# Editing a minibinder against a bdelloid fatty-acid binding protein

A lone phenylalanine, the only aromatic residue of the site, sat at the start of a helix in the target, a lipocalin/cytosolic fatty-acid binding domain-containing protein from Bdelloidea. An 82-residue, three-helix minibinder faced this helix and the neighbouring loops.

Target sequence: MSATSGIEKLQGTWEYVDGERFDDYMKEIGVGFALRQSAKLVKPKLIISQNGDRWGLKSESSLKSASYEFTPGTEFDETRLDGENIKSTIRFENDKWVHTMRDKNGKESTVTRWVDDQGQQQIEMKAGNVTARRWYKRAE

Starting binder: DDIRERNQRIIMELIRALDKAVARYGEYGLEDFDGLFEQLKRAIEALRRDDDAEFRRAYRTFVRLLARYRRRAERRILAALD

Modelled complex:
Amino acid sequence: MSATSGIEKLQGTWEYVDGERFDDYMKEIGVGFALRQSAKLVKPKLIISQNGDRWGLKSESSLKSASYEFTPGTEFDETRLDGENIKSTIRFENDKWVHTMRDKNGKESTVTRWVDDQGQQQIEMKAGNVTARRWYKRAE
Amino acid sequence: DDIRERNQRIIMELIRALDKAVARYGEYGLEDFDGLFEQLKRAIEALRRDDDAEFRRAYRTFVRLLARYRRRAERRILAALD
């Protein structure tokens, strides 16, 4: 097994550290005001796993648990936290998890995840002219 | 457990209901938003502590306040049409 595979480093349990402009990102993709305010009250835990060619992400918080499974490159239906149904595709490119989403109106957004040189999970979220960040540390 | 999962589903429905109301009534509901959001916070904190009795109290208050929110917003809209 190659110890240098960047994407495989995303596996494991991750604890929320902080973020920037996440409210702006949520607003840009159409998340409502009450949900945006509620999201500020929780610090999610992420669990990323792989079984064969299937990958999974589970997000857990005191508010809600959500999860999805996918095969890289294969489009799937996802229900966003606010209930919006979106089309999602996740590809691994240059050791980054690149998650592209399209809502019913054709609006596109991209969430990119990777493990940085310090061992933290960095998350970049883009929609329209908004770029936001969140980052997590590996749970012990 | 089943109670925590049920309450998680309920809180998400309450958040969605408030967002629908905000979208429908806009400025005519602004005065009443903070009171409703305080009950959401109360419910979320009760959920975090697994305090079902406090969660149920926050839920009942929220539902009552949301009905008032809608009535007051509708009255303000009607008054603005004159």
């Amino acid at each position: 097994m190659s110890a240098t595979s960047g994407i495989e480093k995303l596996q494991g349990t991750w604890e929320y550290v902080d973020g920037e402009r996440f409210d702006d990102y949520m607003k840009e993709i159409g998340v409502g005001f009450a949900l945006r305010q509620s999201a500020k009250l929780v610090k999610p835990k992420l669990i990323i796993s792989q079984n064969g060619d299937r990958w999974g992400l589970k997000s857990e918080s005191s508010l809600k648990s959500a999860s999805y499974e996918f095969t890289p490159g294969t489009e799937f239906d996802e229900t966003r936290l606010d209930g919006e149904n979106i089309k999602s595709t996740i590809r691994f490119e240059n050791d980054k998890w690149v998650h592209t989403m399209r809502d019913k109106n054709g609006k596109e957004s991209t969430v990119t995840r990777w493990v940085d040189d310090q061992g933290q999970q960095q998350i970049e979220m883009k929609a329209g002219n908004v770029t936001a960040r969140r980052w997590y540390k590996r749970a012990e | 457990d089943d109670i925590r999962e049920r309450n998680q589903r309920i809180i998400m429905e309450l958040i969605r209901a408030l967002d629908k109301a905000v979208a429908r009534y806009g400025e005519y509901g602004l005065e009443d938003f903070d009171g409703l959001f305080e009950q959401l916070k109360r419910a979320i904190e009760a959920l975090r502590r697994d305090d079902d009795a406090e969660f149920r109290r926050a839920y009942r208050t929220f539902v009552r306040l949301l009905a008032r929110y809608r009535r007051r917003a509708e009255r303000r809209i009607l008054a603005a049409l004159d």

All structures and binding effects described here were computed, and none was measured. Each variant was made by editing the incumbent, the best binder so far, and was judged against it.

## 1. R4Y, I11L and D19Y

On binder helix 1, R4 had no lasting target contact, I11 grazed target L63, and D19 hydrogen-bonded to the backbone of target F33, A34 and L35. The edits were predicted to diminish binding severely. No reliable pose emerged. Losing an aspartate suited to capping the target helix was a plausible cause, though not an isolated one.

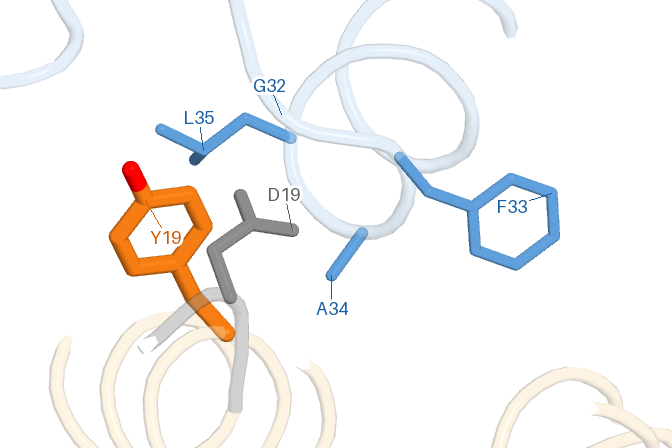
D19Y beside target G32, F33, A34 and L35, with the old side chain gray, the new one orange and target residues blue. Dashes in these pictures mark polar contacts in a single prediction; the text counts only contacts that most of the models share.

## 2. I15M

Binder I15, on helix 1, rested against target A34, L35 and S38. Methionine was predicted to diminish binding sharply. It kept those contacts and reached target L63, but hydrogen bonds to the target backbone at S61 and L35 disappeared. The longer side chain may have displaced its neighbours.

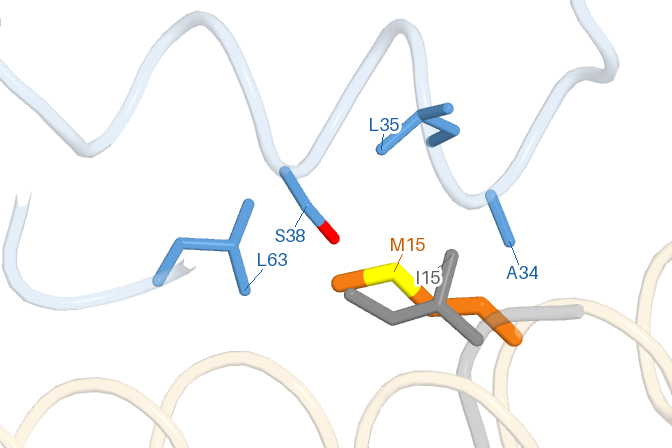
I15M among target A34, L35, S38 and L63.

## 3. F33K, L40F and K41M

On helix 2, binder F33 lay against target F33 and A34, binder L40 brushed target S38, and binder K41 met target L41. Predicted binding diminished greatly. F40 reached target A34 and M41 kept its partner, but K33 held nothing, suggesting that lysine was a poor substitute on this nonpolar patch.

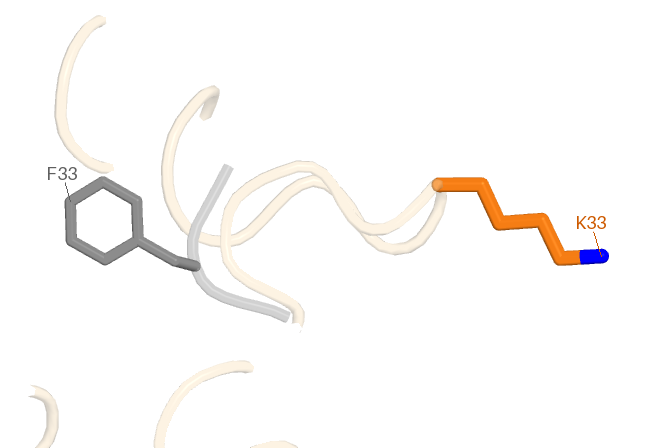
F33K, with the old binder laid onto the new pose.

## 4. I11L, V22M and R48K

Binder I11 only skimmed target L63, V22 had no steady partner, and R48 hydrogen-bonded to target S62 and the L41 backbone. Together the edits were predicted to boost binding, and all three entered the incumbent.

L11 now packed against target L63 and M22 against target F33, while K48 kept only the backbone bond of the two. Binder R16 also bonded to the target D82 backbone. Wider hydrophobic coverage probably helped, but no single edit could be credited.

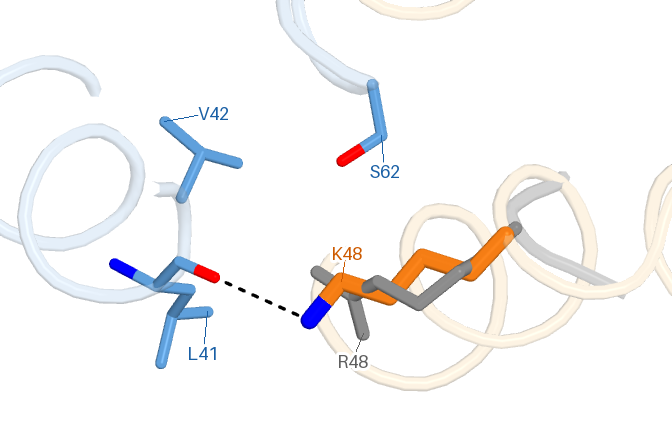
R48K near target L41, V42 and S62.

## 5. L47Q

Binder L47, on helix 2, scarcely reached target S62. Glutamine left predicted binding about level and was not kept. Q47 settled against S62 as binder K48 lost that contact, perhaps an even trade.

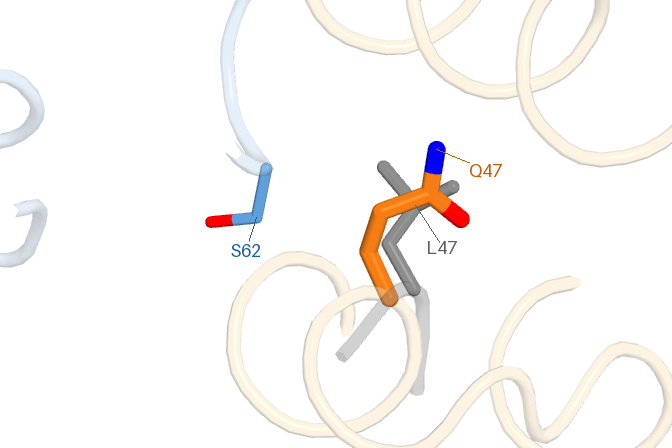
L47Q beside target S62.

## 6. L47R

The same leucine, in glancing contact with target S62, became arginine. This was predicted to boost binding, and R47 was carried forward. It packed against target S62 and hydrogen-bonded to the S62 and L63 backbone, while binder Q8 exchanged a backbone bond to target S61 for one to S65. Arginine's reach and multiple donors likely suited the loop's carbonyls better than glutamine did.

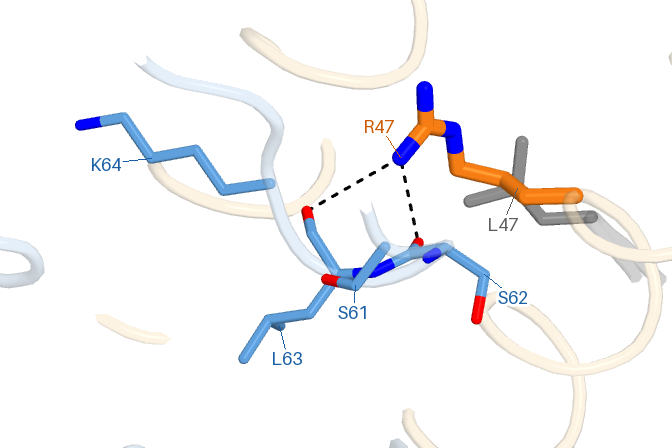
L47R with target S61, S62, L63 and K64.

## 7. Q8E

Binder Q8, on helix 1, leaned on target K64 and bonded to the S65 backbone. Predicted binding hardly moved, so the incumbent stayed. E8 preserved both contacts and added a salt bridge to K64, whose benefit may have been offset by the cost of desolvating the charges.

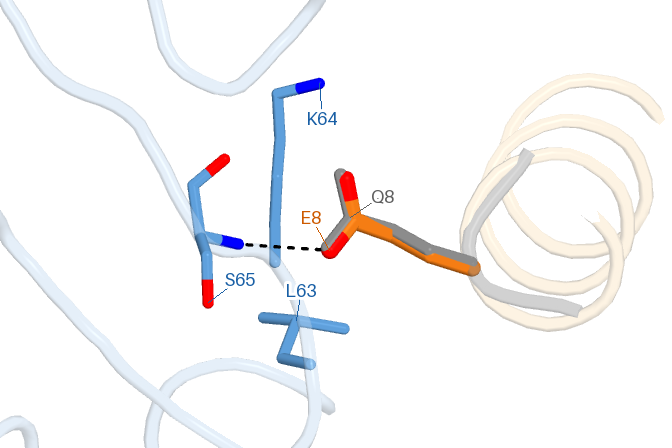
Q8E beside target L63, K64 and S65.

## 8. A67P

Binder A67, on helix 3, made no lasting target contact. Proline was predicted to leave binding much the same and was not adopted. It too stayed off the interface, although proline within a helix generally puts folding at risk.

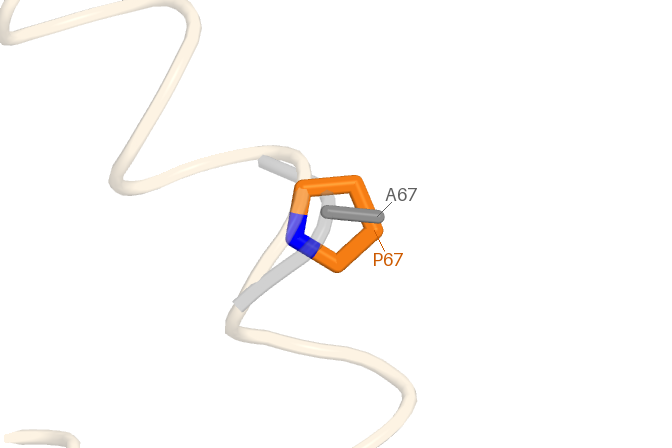
A67P on the binder.

## 9. L78R

Binder L78, further along helix 3, also lacked a target partner. Modelled binding was essentially unchanged, as was the incumbent. Arginine found no contact either, presumably being too remote to matter.

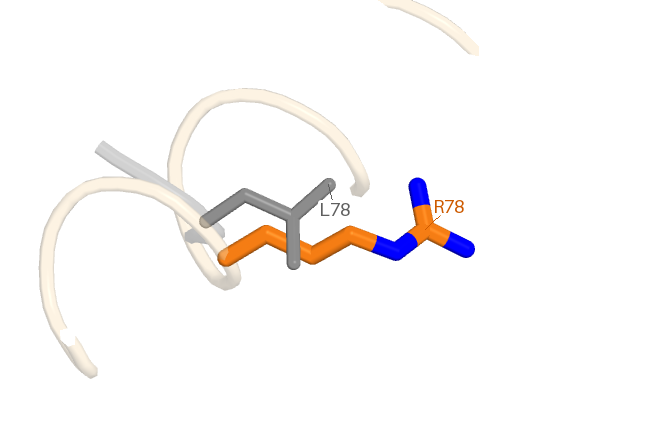
L78R on the binder.

## 10. Q8E, L30P and K41R

Binder Q8 engaged target K64 and S65, L30 on helix 2 had no steady partner, and K41 lay against target L41. The combination made little difference to predicted binding and was dropped. E8 and R41 retained the old contacts, and P30 made none. Binder F37 shifted from target S38 and L41 toward F33 and A34, apparently without net cost.

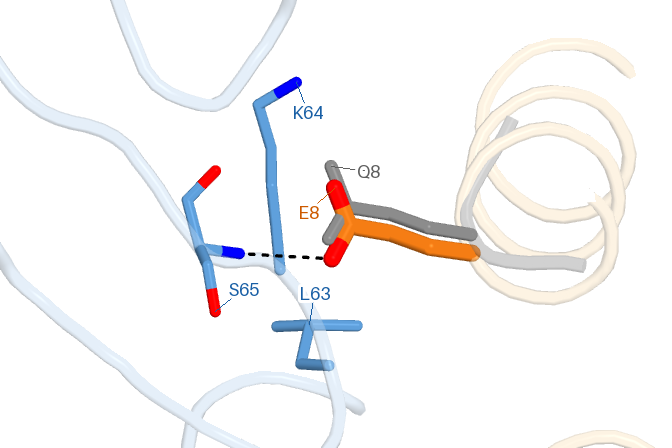
Q8E near target L63, K64 and S65.

## 11. Q8L

Leucine replaced binder Q8, which touched target K64 and bonded to the S65 backbone. The edit was predicted to diminish binding drastically. L8 packed against target L63 and K64 but lost the hydrogen bond, and binder R47 lost its bond to L63. Since glutamate had been tolerated, this position seemed to need a polar anchor.

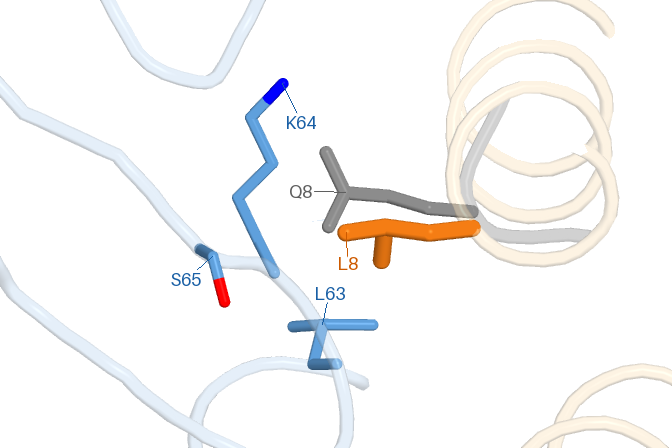
Q8L against target L63, K64 and S65.

## 12. G26P, L30P and D82Q

None of binder G26 (in a loop), L30 or the terminal D82 held the target. The edits were predicted to diminish binding. The new residues made no contacts either, yet binder F33 came away from target F33 and A34. Replacing a flexible glycine with proline might have repositioned helix 2, though that edit was not tested alone.

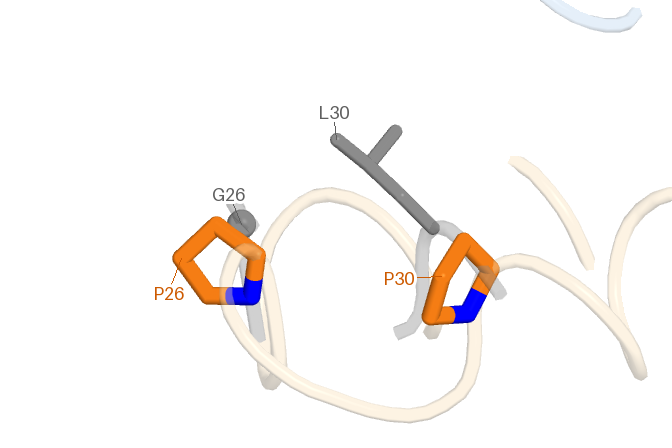
L30P and G26P on the binder.

## 13. L11S, I15H and F37L

Binder L11 covered target L63, I15 met target A34 and L35, and F37 on helix 2 spanned target Q37, S38 and L41. Binding was predicted to diminish. H15 gained a hydrogen bond to target S38, but S11 lost contact and L37 retained only target Q37. The new bond apparently could not repay the lost packing and binder D19's lost bond to target L35.

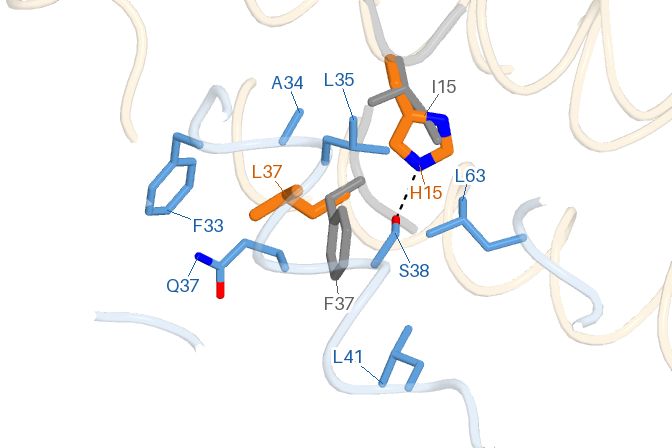
I15H and F37L with target residues including A34, L35, Q37 and S38.

## 14. Q8E, L30P and R56Q

Binder Q8 contacted target K64 and S65, whereas L30 and helix 3's R56 stood clear. Predicted binding held roughly steady, and the incumbent remained. P30 and Q56 found no partners, and E8 formed the salt bridge to target K64, again without evident benefit.

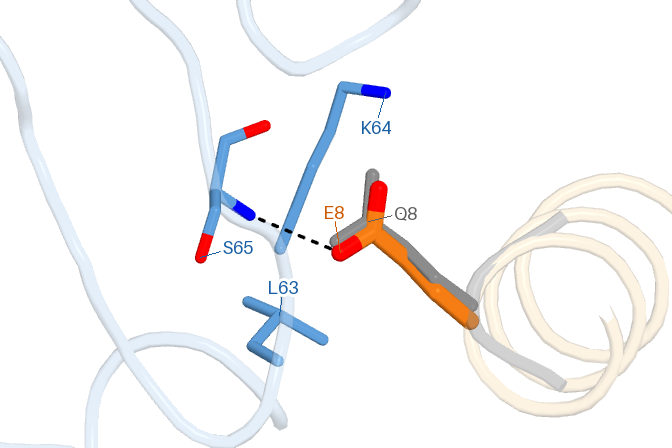
Q8E facing target L63, K64 and S65.

## 15. K41A

Binder K41 rested on target L41. Trimming it to alanine was predicted to diminish binding. A41 barely reached that leucine, and binder F33 lost target F33 and A34. The long aliphatic stem of lysine, shared by the tolerated arginine, probably helped seat helix 2.

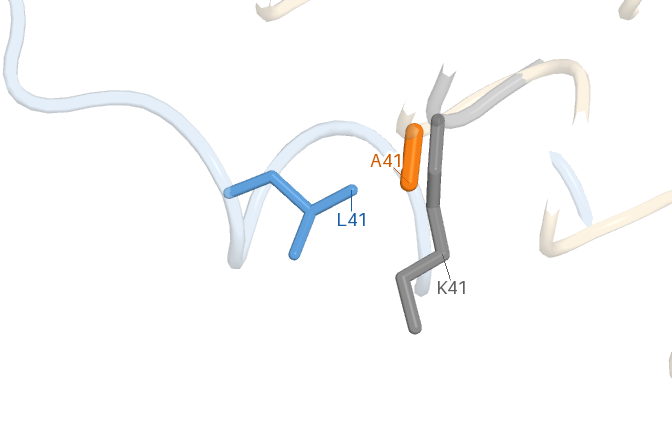
K41A beside target L41.

## 16. Q8E, L30P and L40I

Binder Q8 held target K64 and S65, L30 was unengaged, and L40 grazed target S38. No appreciable change in binding was predicted, and the edits were set aside. Each new residue behaved like its predecessor, and added packing between binder I44 and target L41 seemed to count for little.

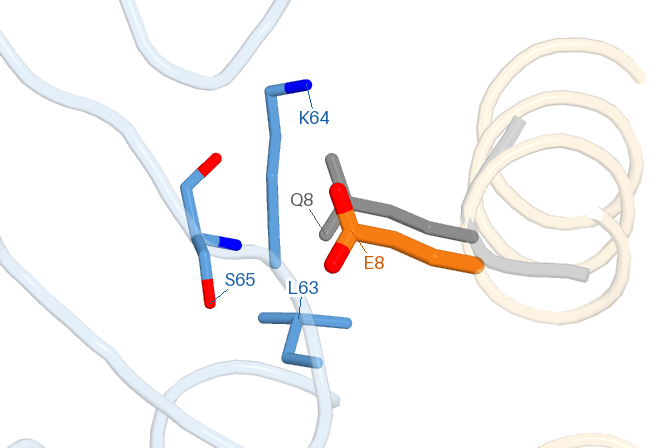
Q8E alongside target L63, K64 and S65.

## 17. I15L, I44L and R47K

Binder I15 sat on target A34 and L35, I44 on helix 2 lightly touched the target's helix and loops, and R47 bonded to the target S62 and L63 backbone. These edits were predicted to diminish binding heavily.

L15 added target S38 and L44 packed against target L41, S62 and L63, but K47 kept only the S62 bond. That weaker hold on the loop, or the altered shape of either leucine, could have outweighed the extra packing.

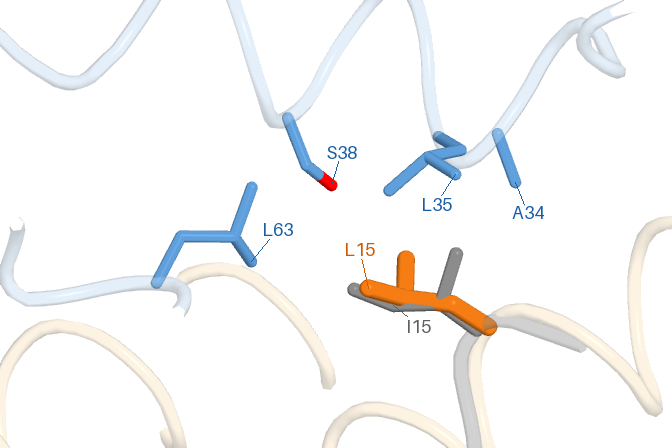
I15L among target A34, L35, S38 and L63.

## 18. I15V, D19E and F33L

Binder I15 contacted target A34 and L35, D19 capped the target helix, and binder F33 met target F33 and A34. Predicted binding diminished steeply. V15 and E19 preserved their contacts, but L33 had none, and binder R47 lost its bond to target L63. The missing aromatic ring was a likely contributor, although poorer fit at 15 or 19 could not be excluded.

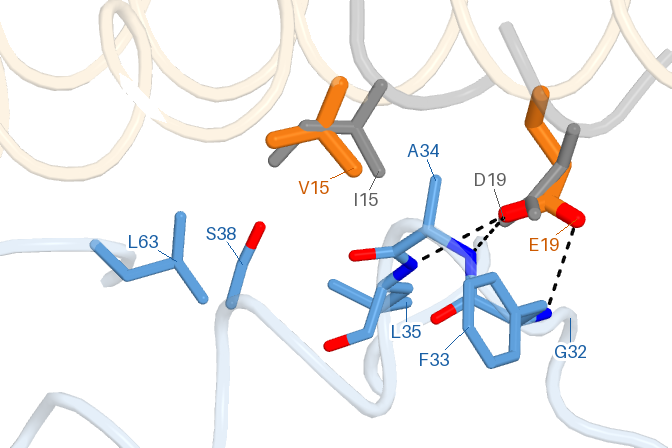
D19E and I15V with target residues including G32, F33, A34 and L35.

## 19. F37I

Binder F37 stretched across target Q37, S38 and L41. Isoleucine was predicted to diminish binding. I37 made no lasting contact, and binder F33 slipped off target A34. Hydrophobicity alone seemed insufficient without the ring's reach.

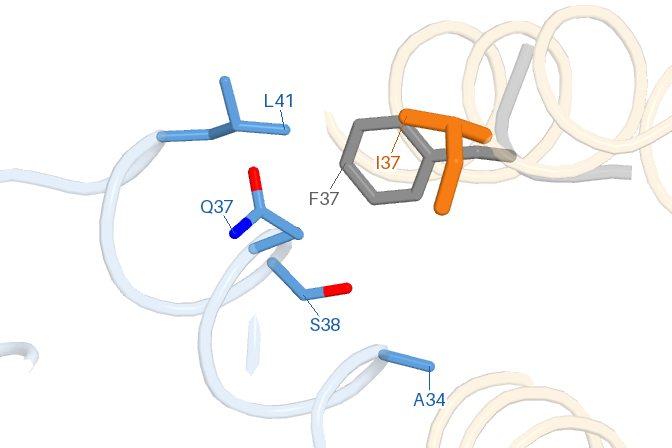
F37I near target A34, Q37, S38 and L41.

## The final design and what the target wants

The best design was variant 6, carrying I11L, V22M, L47R and R48K. These edits were predicted to boost binding over the start, and the interface was modelled with confidence.

Final binder: DDIRERNQRILMELIRALDKAMARYGEYGLEDFDGLFEQLKRAIEARKRDDDAEFRRAYRTFVRLLARYRRRAERRILAALD

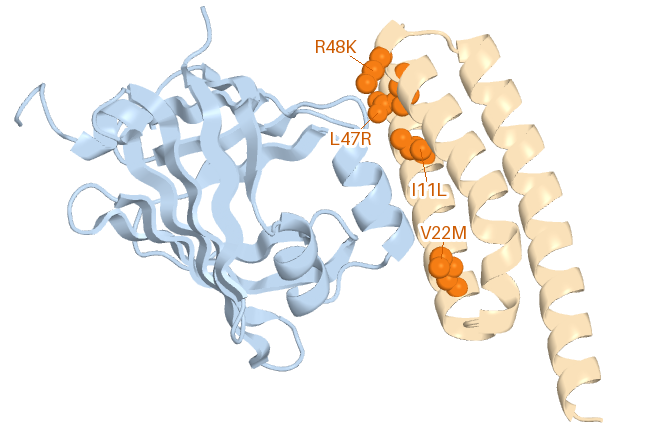
The final complex, with the target pale blue, the binder pale orange and side chains changed from the start as orange spheres.

The predictions favored a hydrophobic centre flanked by polar groups that grip the target's backbone. On the binder, those anchors were D19 at the start of the target helix, R47 at target S62 and L63, and glutamine or glutamate at position 8 facing target S65.

Between them, the models favored isoleucine at binder position 15, phenylalanines at 33 and 37, and a long lysine or arginine at 41. Binder L11 and M22 extended the packing over target L63 and F33. Single edits supported the preferences at binder positions 8, 15, 37, 41 and 47, while the rest were inferred from combinations.

The predictions argued against a nonpolar residue at binder position 8, methionine at 15, smaller side chains at 37 or 41 and, less certainly, proline at 26. Neither a salt bridge to target K64 nor the helix 3 edits offered a predicted gain.